User: I have a 73-residue minibinder against a peptidase C39-like domain-containing protein from Lactobacillaceae.

Target sequence: MVELLNAPNIDQYAWGAINGCEAASLLEGLHCLGKLTNVNYGEFLKQMPIDEGGNPNYGFGGSPYKNQAGKFEAIFVKPLADWAANYTTYEDLSDSGVEPIYQSVEAGNPVVTYVTVHFEKPEIETYPFGDVAINNHAVLVDGVNATQVHLSDPIDGKYYLDKSKFEKIYLSRNMALALLK

Starting design: NVAGLTPKEYRHAFNRARYQLKTLASRRRRAEAQAEGIGPNEYTPNFDTPFEELLKDPEYAEAFRRYLAAQIQ

This is the structural model for those sequences.
Amino acid sequence: MVELLNAPNIDQYAWGAINGCEAASLLEGLHCLGKLTNVNYGEFLKQMPIDEGGNPNYGFGGSPYKNQAGKFEAIFVKPLADWAANYTTYEDLSDSGVEPIYQSVEAGNPVVTYVTVHFEKPEIETYPFGDVAINNHAVLVDGVNATQVHLSDPIDGKYYLDKSKFEKIYLSRNMALALLK
Amino acid sequence: NVAGLTPKEYRHAFNRARYQLKTLASRRRRAEAQAEGIGPNEYTPNFDTPFEELLKDPEYAEAFRRYLAAQIQ
């Protein structure tokens, strides 16, 4: 099966958002579905739920625009989904392996997936809220064929990646949010 | 401690600067591919170039110094 939704790419660095990959991937997916097309990334970031305690399970920790010592700047699936719910229905595909991601894309529904920067081995560190990958990254899966996924990556643009590489890194995270049209 | 950072915090800053350098390299390779007629729907990135190889180029070494300085300031 071959499917390419061809979501737009948001370059998070062009907006100064060095820690903004989750929001960028989410907005890429919303735009792909024809939703929030009049809202740019900078405006969208102003809406991003912030967790004052810096726990990514409740909201975004720290700042999307700068790194701060001792902070883990990220937002994980639950609060990301709560934010997405204002604009689209969704399915939390976390802990479900890769097949639901591929099935979602084949049905026309792009998927925000948590991976690592440049698909490198996860670098695990302990925080008060648990062990996390400090090289945390999020990309939108918007295409799939027999051997590859297509990604709209807020750092590296649009590209195909072999499923073997995608699956190895994704399964170390197993965190995903499908956006339903 | 470097610039008031714990060793863990410094490793994070270093890694973030390293990721920025690899992103610069990735973006240049993409631009070269586009100039040769390889479209975005045909492009496969090479994320495997070692960081140390990038640093052999003086332009990349200078960019890395700037990225690292920005991470620790």

How does the binder sit on the target?

Expert: Its first helix lays basic side chains along an acidic surface. Binder R11, R18, K22 and R27 form salt bridges among target E125, E123, E120 and D11, while binder Y19 rests against target V117 and N135. The following loop, from binder N41 to D48, runs beside the target strand carrying Y159 and Y160. These structures and every shift in binding are computational predictions, not observations.

User: What does N41D do to the binder?

Expert: Predicted binding stays about the same, so the starting design remains the running best. Binder N41 lies against target L4 and hydrogen-bonds to target H150, whereas aspartate only grazes target H150, K158 and Y160. Gains elsewhere, including a hydrogen bond from binder H12 to target Y127, may offset the loss.

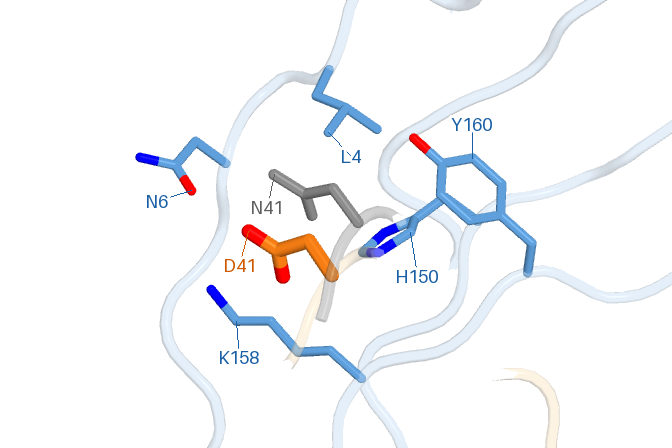
N41D near target L4, N6, H150, K158 and Y160, with the old side chain gray, the new one orange and target residues blue. Throughout, dashed lines are the polar contacts of just the one model drawn; the text follows the consensus of the predictions, so the two can differ.

User: What about K8N, in the first helix?

Expert: The modelled interaction is essentially unchanged, and the change is not kept. The lysine leans on target E125 and hydrogen-bonds to the backbone of target T126, while the shorter asparagine hardly reaches E125. Binder R30 also loses its bond to the backbone of target D156. These contacts appear dispensable here.

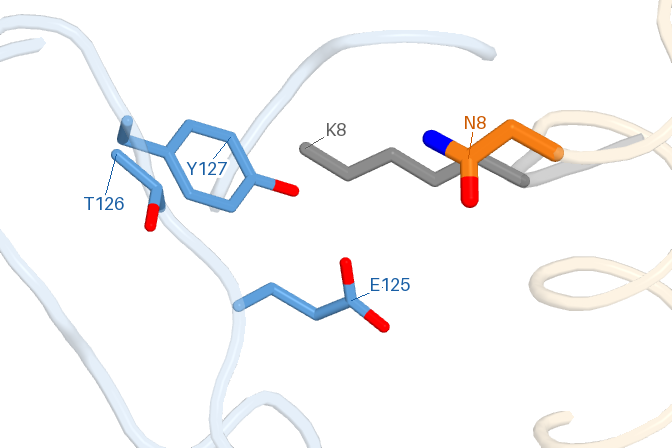
K8N with target E125, T126 and Y127.

User: And Y43F, in the loop?

Expert: This change is predicted to improve binding, and the mutant becomes the running best. Removing the hydroxyl preserves the backbone hydrogen bond with target Y160. Elsewhere, binder K22 settles against target H118, but binder R16, N41 and Q71 lose polar links to target E73, H150 and N67, respectively. The contacts do not clearly explain the gain.

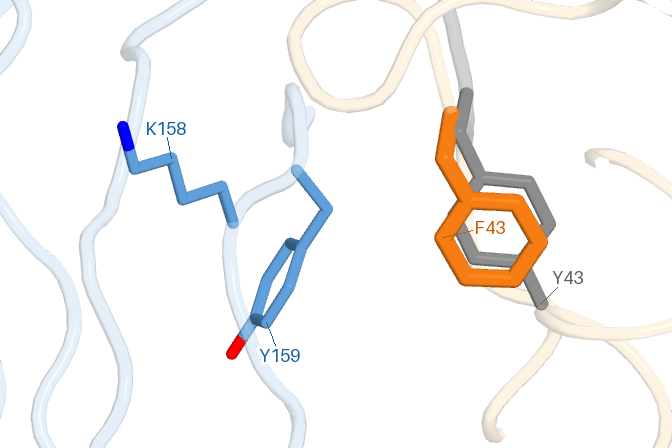
Y43F beside target K158 and Y159.

User: With F43 in place, how does R16L fare?

Expert: The modelled interaction gets weaker, so R16 stays. Both side chains lie against N67 in a target loop. Binder H12 loses its packing with target E125, while binder N41 gains a hydrogen bond to target H150. Possibly a purely hydrocarbon side chain is a poor neighbour for the polar amide of N67.

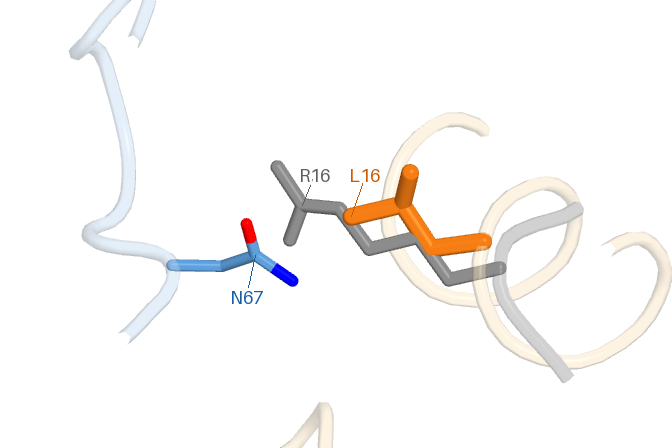
R16L next to target N67.

User: What happens with R18W?

Expert: It is predicted to impair binding and is dropped. From the first helix, binder R18 forms salt bridges with target E120 and E123. Tryptophan offers only a hydrogen bond to E120, and its neutral ring probably cannot replace a positive charge between two carboxylates.

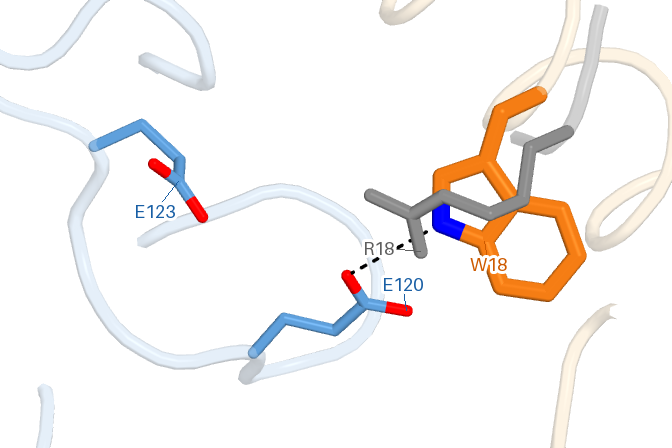
R18W with target E120 and E123.

User: Back at binder position 16, what does R16N give?

Expert: There is no appreciable shift in predicted binding, and the running best stands. Asparagine only brushes target N67, but binder Q71 gains a hydrogen bond to that residue and binder E9 comes against target A69. Taken with the leucine mutant, this suggests that polarity matters more here than charge.

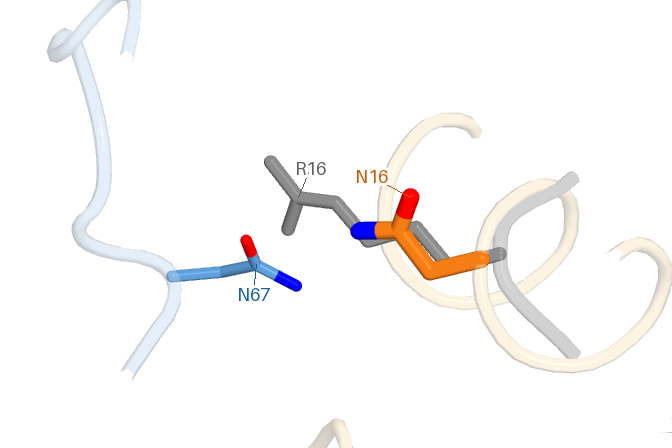
R16N next to target N67.

User: How about N41K?

Expert: This mutant has a weaker modelled interaction and is set aside. In the running best, binder N41 touches target L4 and hydrogen-bonds to target N6 and, through its backbone, H150. Lysine finds no lasting partner, and binder K8 and H12 lose contacts with target E125, despite new polar links elsewhere. Since aspartate also gives up local contacts but is tolerated, lysine's length or charge may be the trouble.

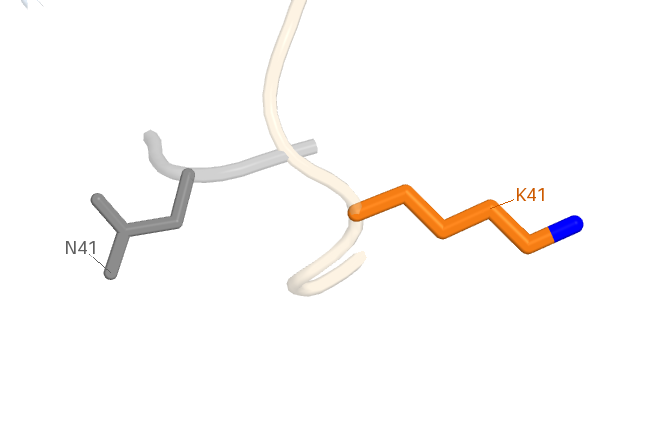
N41K, with the old binder laid onto the new pose and no target residue close enough to draw.

User: Further along the loop, what does D48Q do?

Expert: Binding is predicted to suffer, so D48 is retained. The aspartate forms a salt bridge with K165 on a target helix, whereas neutral glutamine holds no stable contact. Binder F43 also loses its backbone bond to target Y160, and binder N41 and K22 lose packing. The charge pair may help hold the whole loop in place.

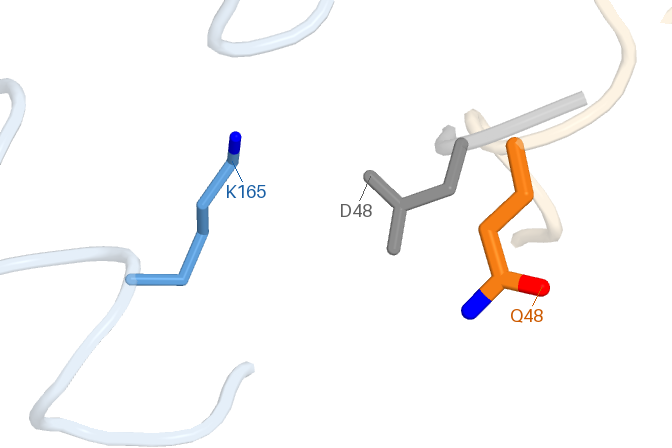
D48Q with target K165.

User: What is the effect of Y19R?

Expert: The modelled interaction gets stronger, making Y43F/Y19R the running best. Arginine's long side chain keeps the packing that tyrosine makes against target V117 and N135, and the hydrogen bond to target E123 becomes a salt bridge. The likely benefit is a complementary charge added to this acidic patch at no cost in packing.

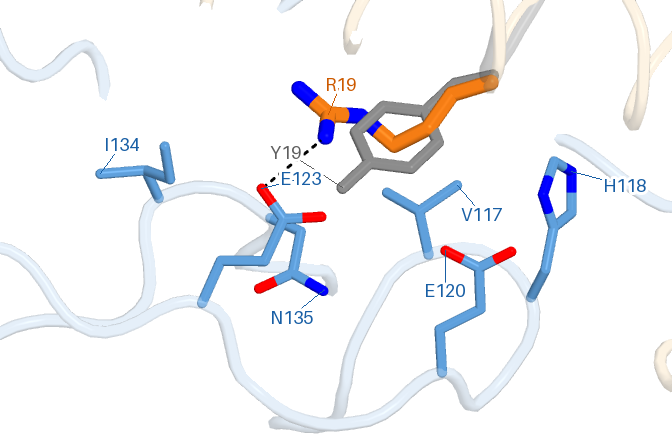
Y19R among target V117, H118, E120, E123, I134 and N135.

User: And E42P?

Expert: Proline here is predicted to impair binding and is not carried forward. Binder E42 only skims target Y160, and proline has no consistent contact, although binder R27 gains packing with target Y13. That hardly explains the result. Proline's restricted backbone may disfavor the shape the loop needs.

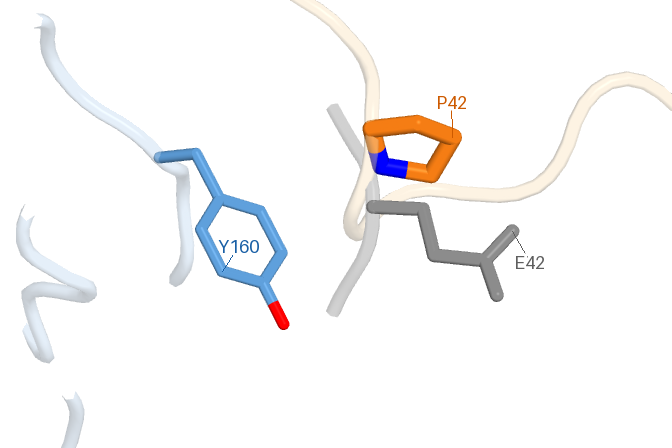
E42P near target Y160.

User: How does T23S compare?

Expert: The modelled interaction weakens, so T23 stays. This helix threonine hydrogen-bonds to target H118 and nestles against target Y13 and I155. Serine keeps that bond and adds one to target D156, but loses the packing, while binder R27 loses its salt bridge to target D11. Threonine's methyl group seems worth more than the extra hydrogen bond.

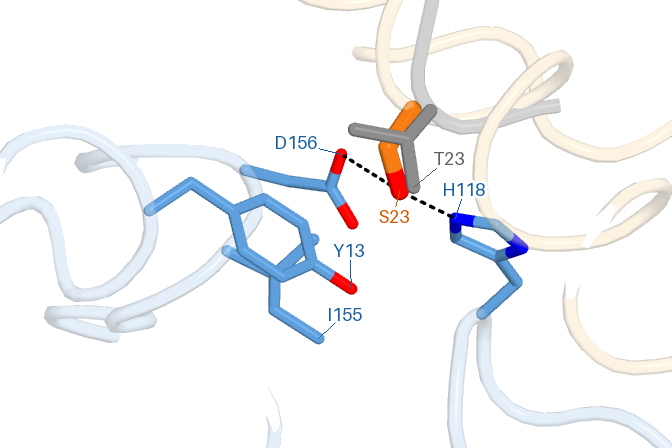
T23S with target Y13, H118, I155 and D156.

User: What about its neighbour, with K22D?

Expert: The change is predicted to impair binding and is discarded. Binder K22 lies along target H118 and E120 and forms a salt bridge with the latter. Aspartate instead puts a negative charge near E120, probably turning attraction into repulsion. Binder F47 also loses contact with target F119.

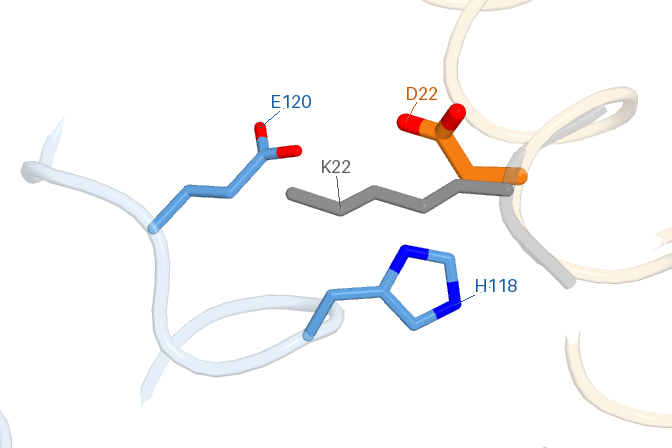
K22D beside target H118 and E120.

User: What does F43H do?

Expert: It makes the modelled interaction weaker, and F43 remains. Histidine loses the backbone hydrogen bond with target Y160 and sits only loosely by target K158, Y159 and Y160. Tyrosine and phenylalanine both support that bond, so their larger six-membered ring may help seat the loop against the strand.

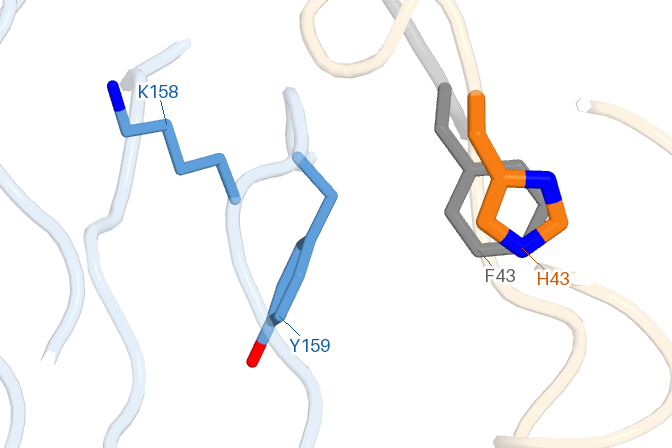
F43H beside target K158 and Y159.

User: And E9D, near the start of the first helix?

Expert: Predicted binding holds level, leaving the running best as it is. Either acidic side chain makes only glancing contact with target A69, so shortening it probably matters little at this edge of the interface.

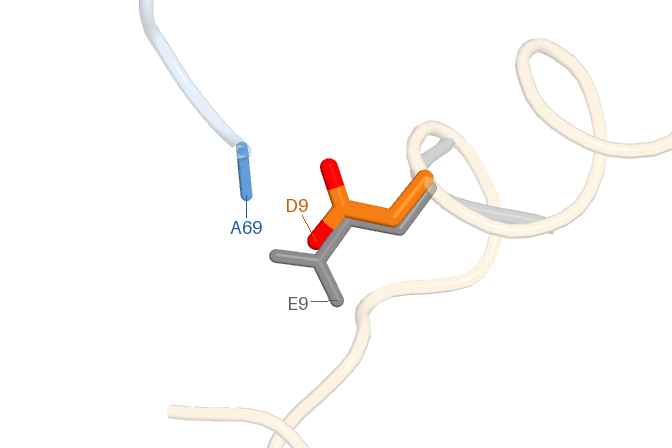
E9D near target A69.

User: What happens with P45A?

Expert: It is predicted to improve binding, and Y43F/Y19R/P45A becomes the running best. Alanine keeps the contact with target Y159 and adds a backbone hydrogen bond with target Y160. Proline lacks a backbone NH, so supplying one plausibly lets the loop pair better with the strand. Binder P40 also gains contacts with target H150 and K158, and binder F43 with target Y159, though binder T23 and R30 let go of target Y13 and K158, respectively.

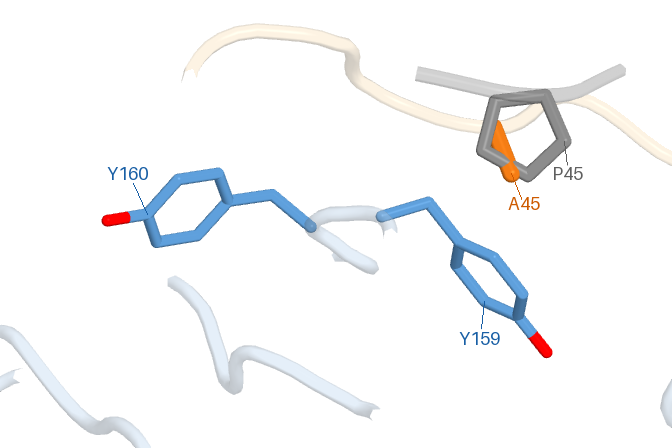
P45A with target Y159 and Y160.

User: How does T44V fare?

Expert: The modelled interaction is about as strong as before, so T44 is kept. Threonine hydrogen-bonds to target Q148 and rests on target Y160. Valine, similar in shape but without the hydroxyl, only brushes both, which suggests these side-chain contacts contribute little.

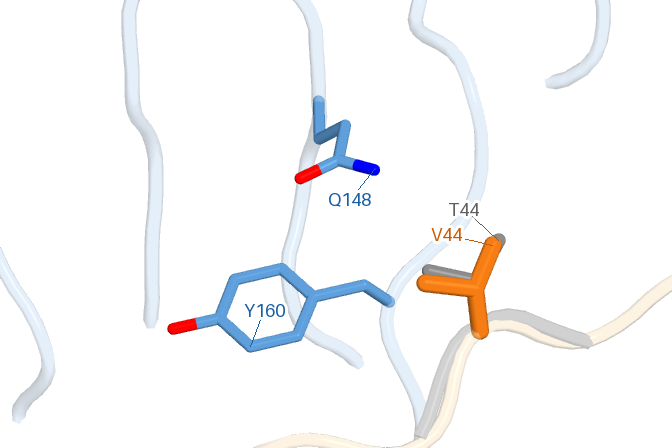
T44V with target Q148 and Y160.

User: Which design is best overall?

Expert: The one carrying Y19R/Y43F/P45A. It is predicted to bind far better than the starting design, and its interface is modelled with confidence.

Final sequence: NVAGLTPKEYRHAFNRARRQLKTLASRRRRAEAQAEGIGPNEFTANFDTPFEELLKDPEYAEAFRRYLAAQIQ

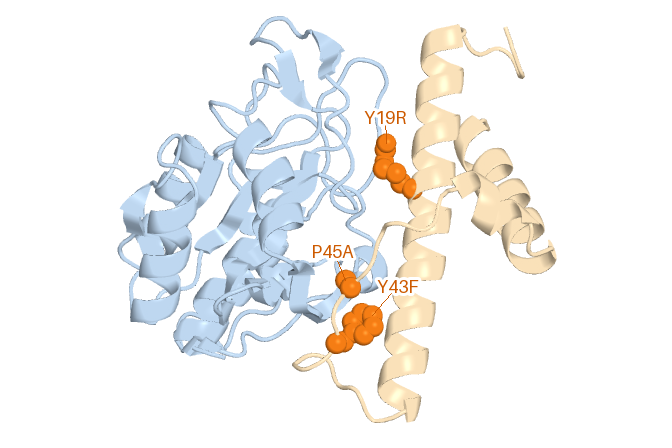
The final complex, with the target pale blue, the binder pale orange and the side chains that differ from the start as orange spheres.

User: So what does this target want from a binder?

Expert: The predictions favor a positively charged helix facing the target's acidic residues. Binder R18, R19 and K22 pair with target E120 and E123, and the long side chains at 19 and 22 also supply packing. Binder position 23 suits threonine, which combines a hydrogen bond to target H118 with contact against target I155.

They also favor a loop that pairs its backbone with target Y160, with phenylalanine at binder position 43, alanine with its free NH at 45, and aspartate at 48 to meet target K165. Binder F47 packs broadly around target H118 and Y159, though no mutant tests it. Binder positions 8, 9 and 44 tolerate the substitutions tried, as do 16 with asparagine and 41 with aspartate.

In the helix, the predictions argue against leucine at 16, tryptophan at 18, a negative charge at 22 and serine at 23. In the loop, they disfavor lysine at 41, histidine at 43, proline at 42 or 45, and replacing the charge at 48 with a neutral amide.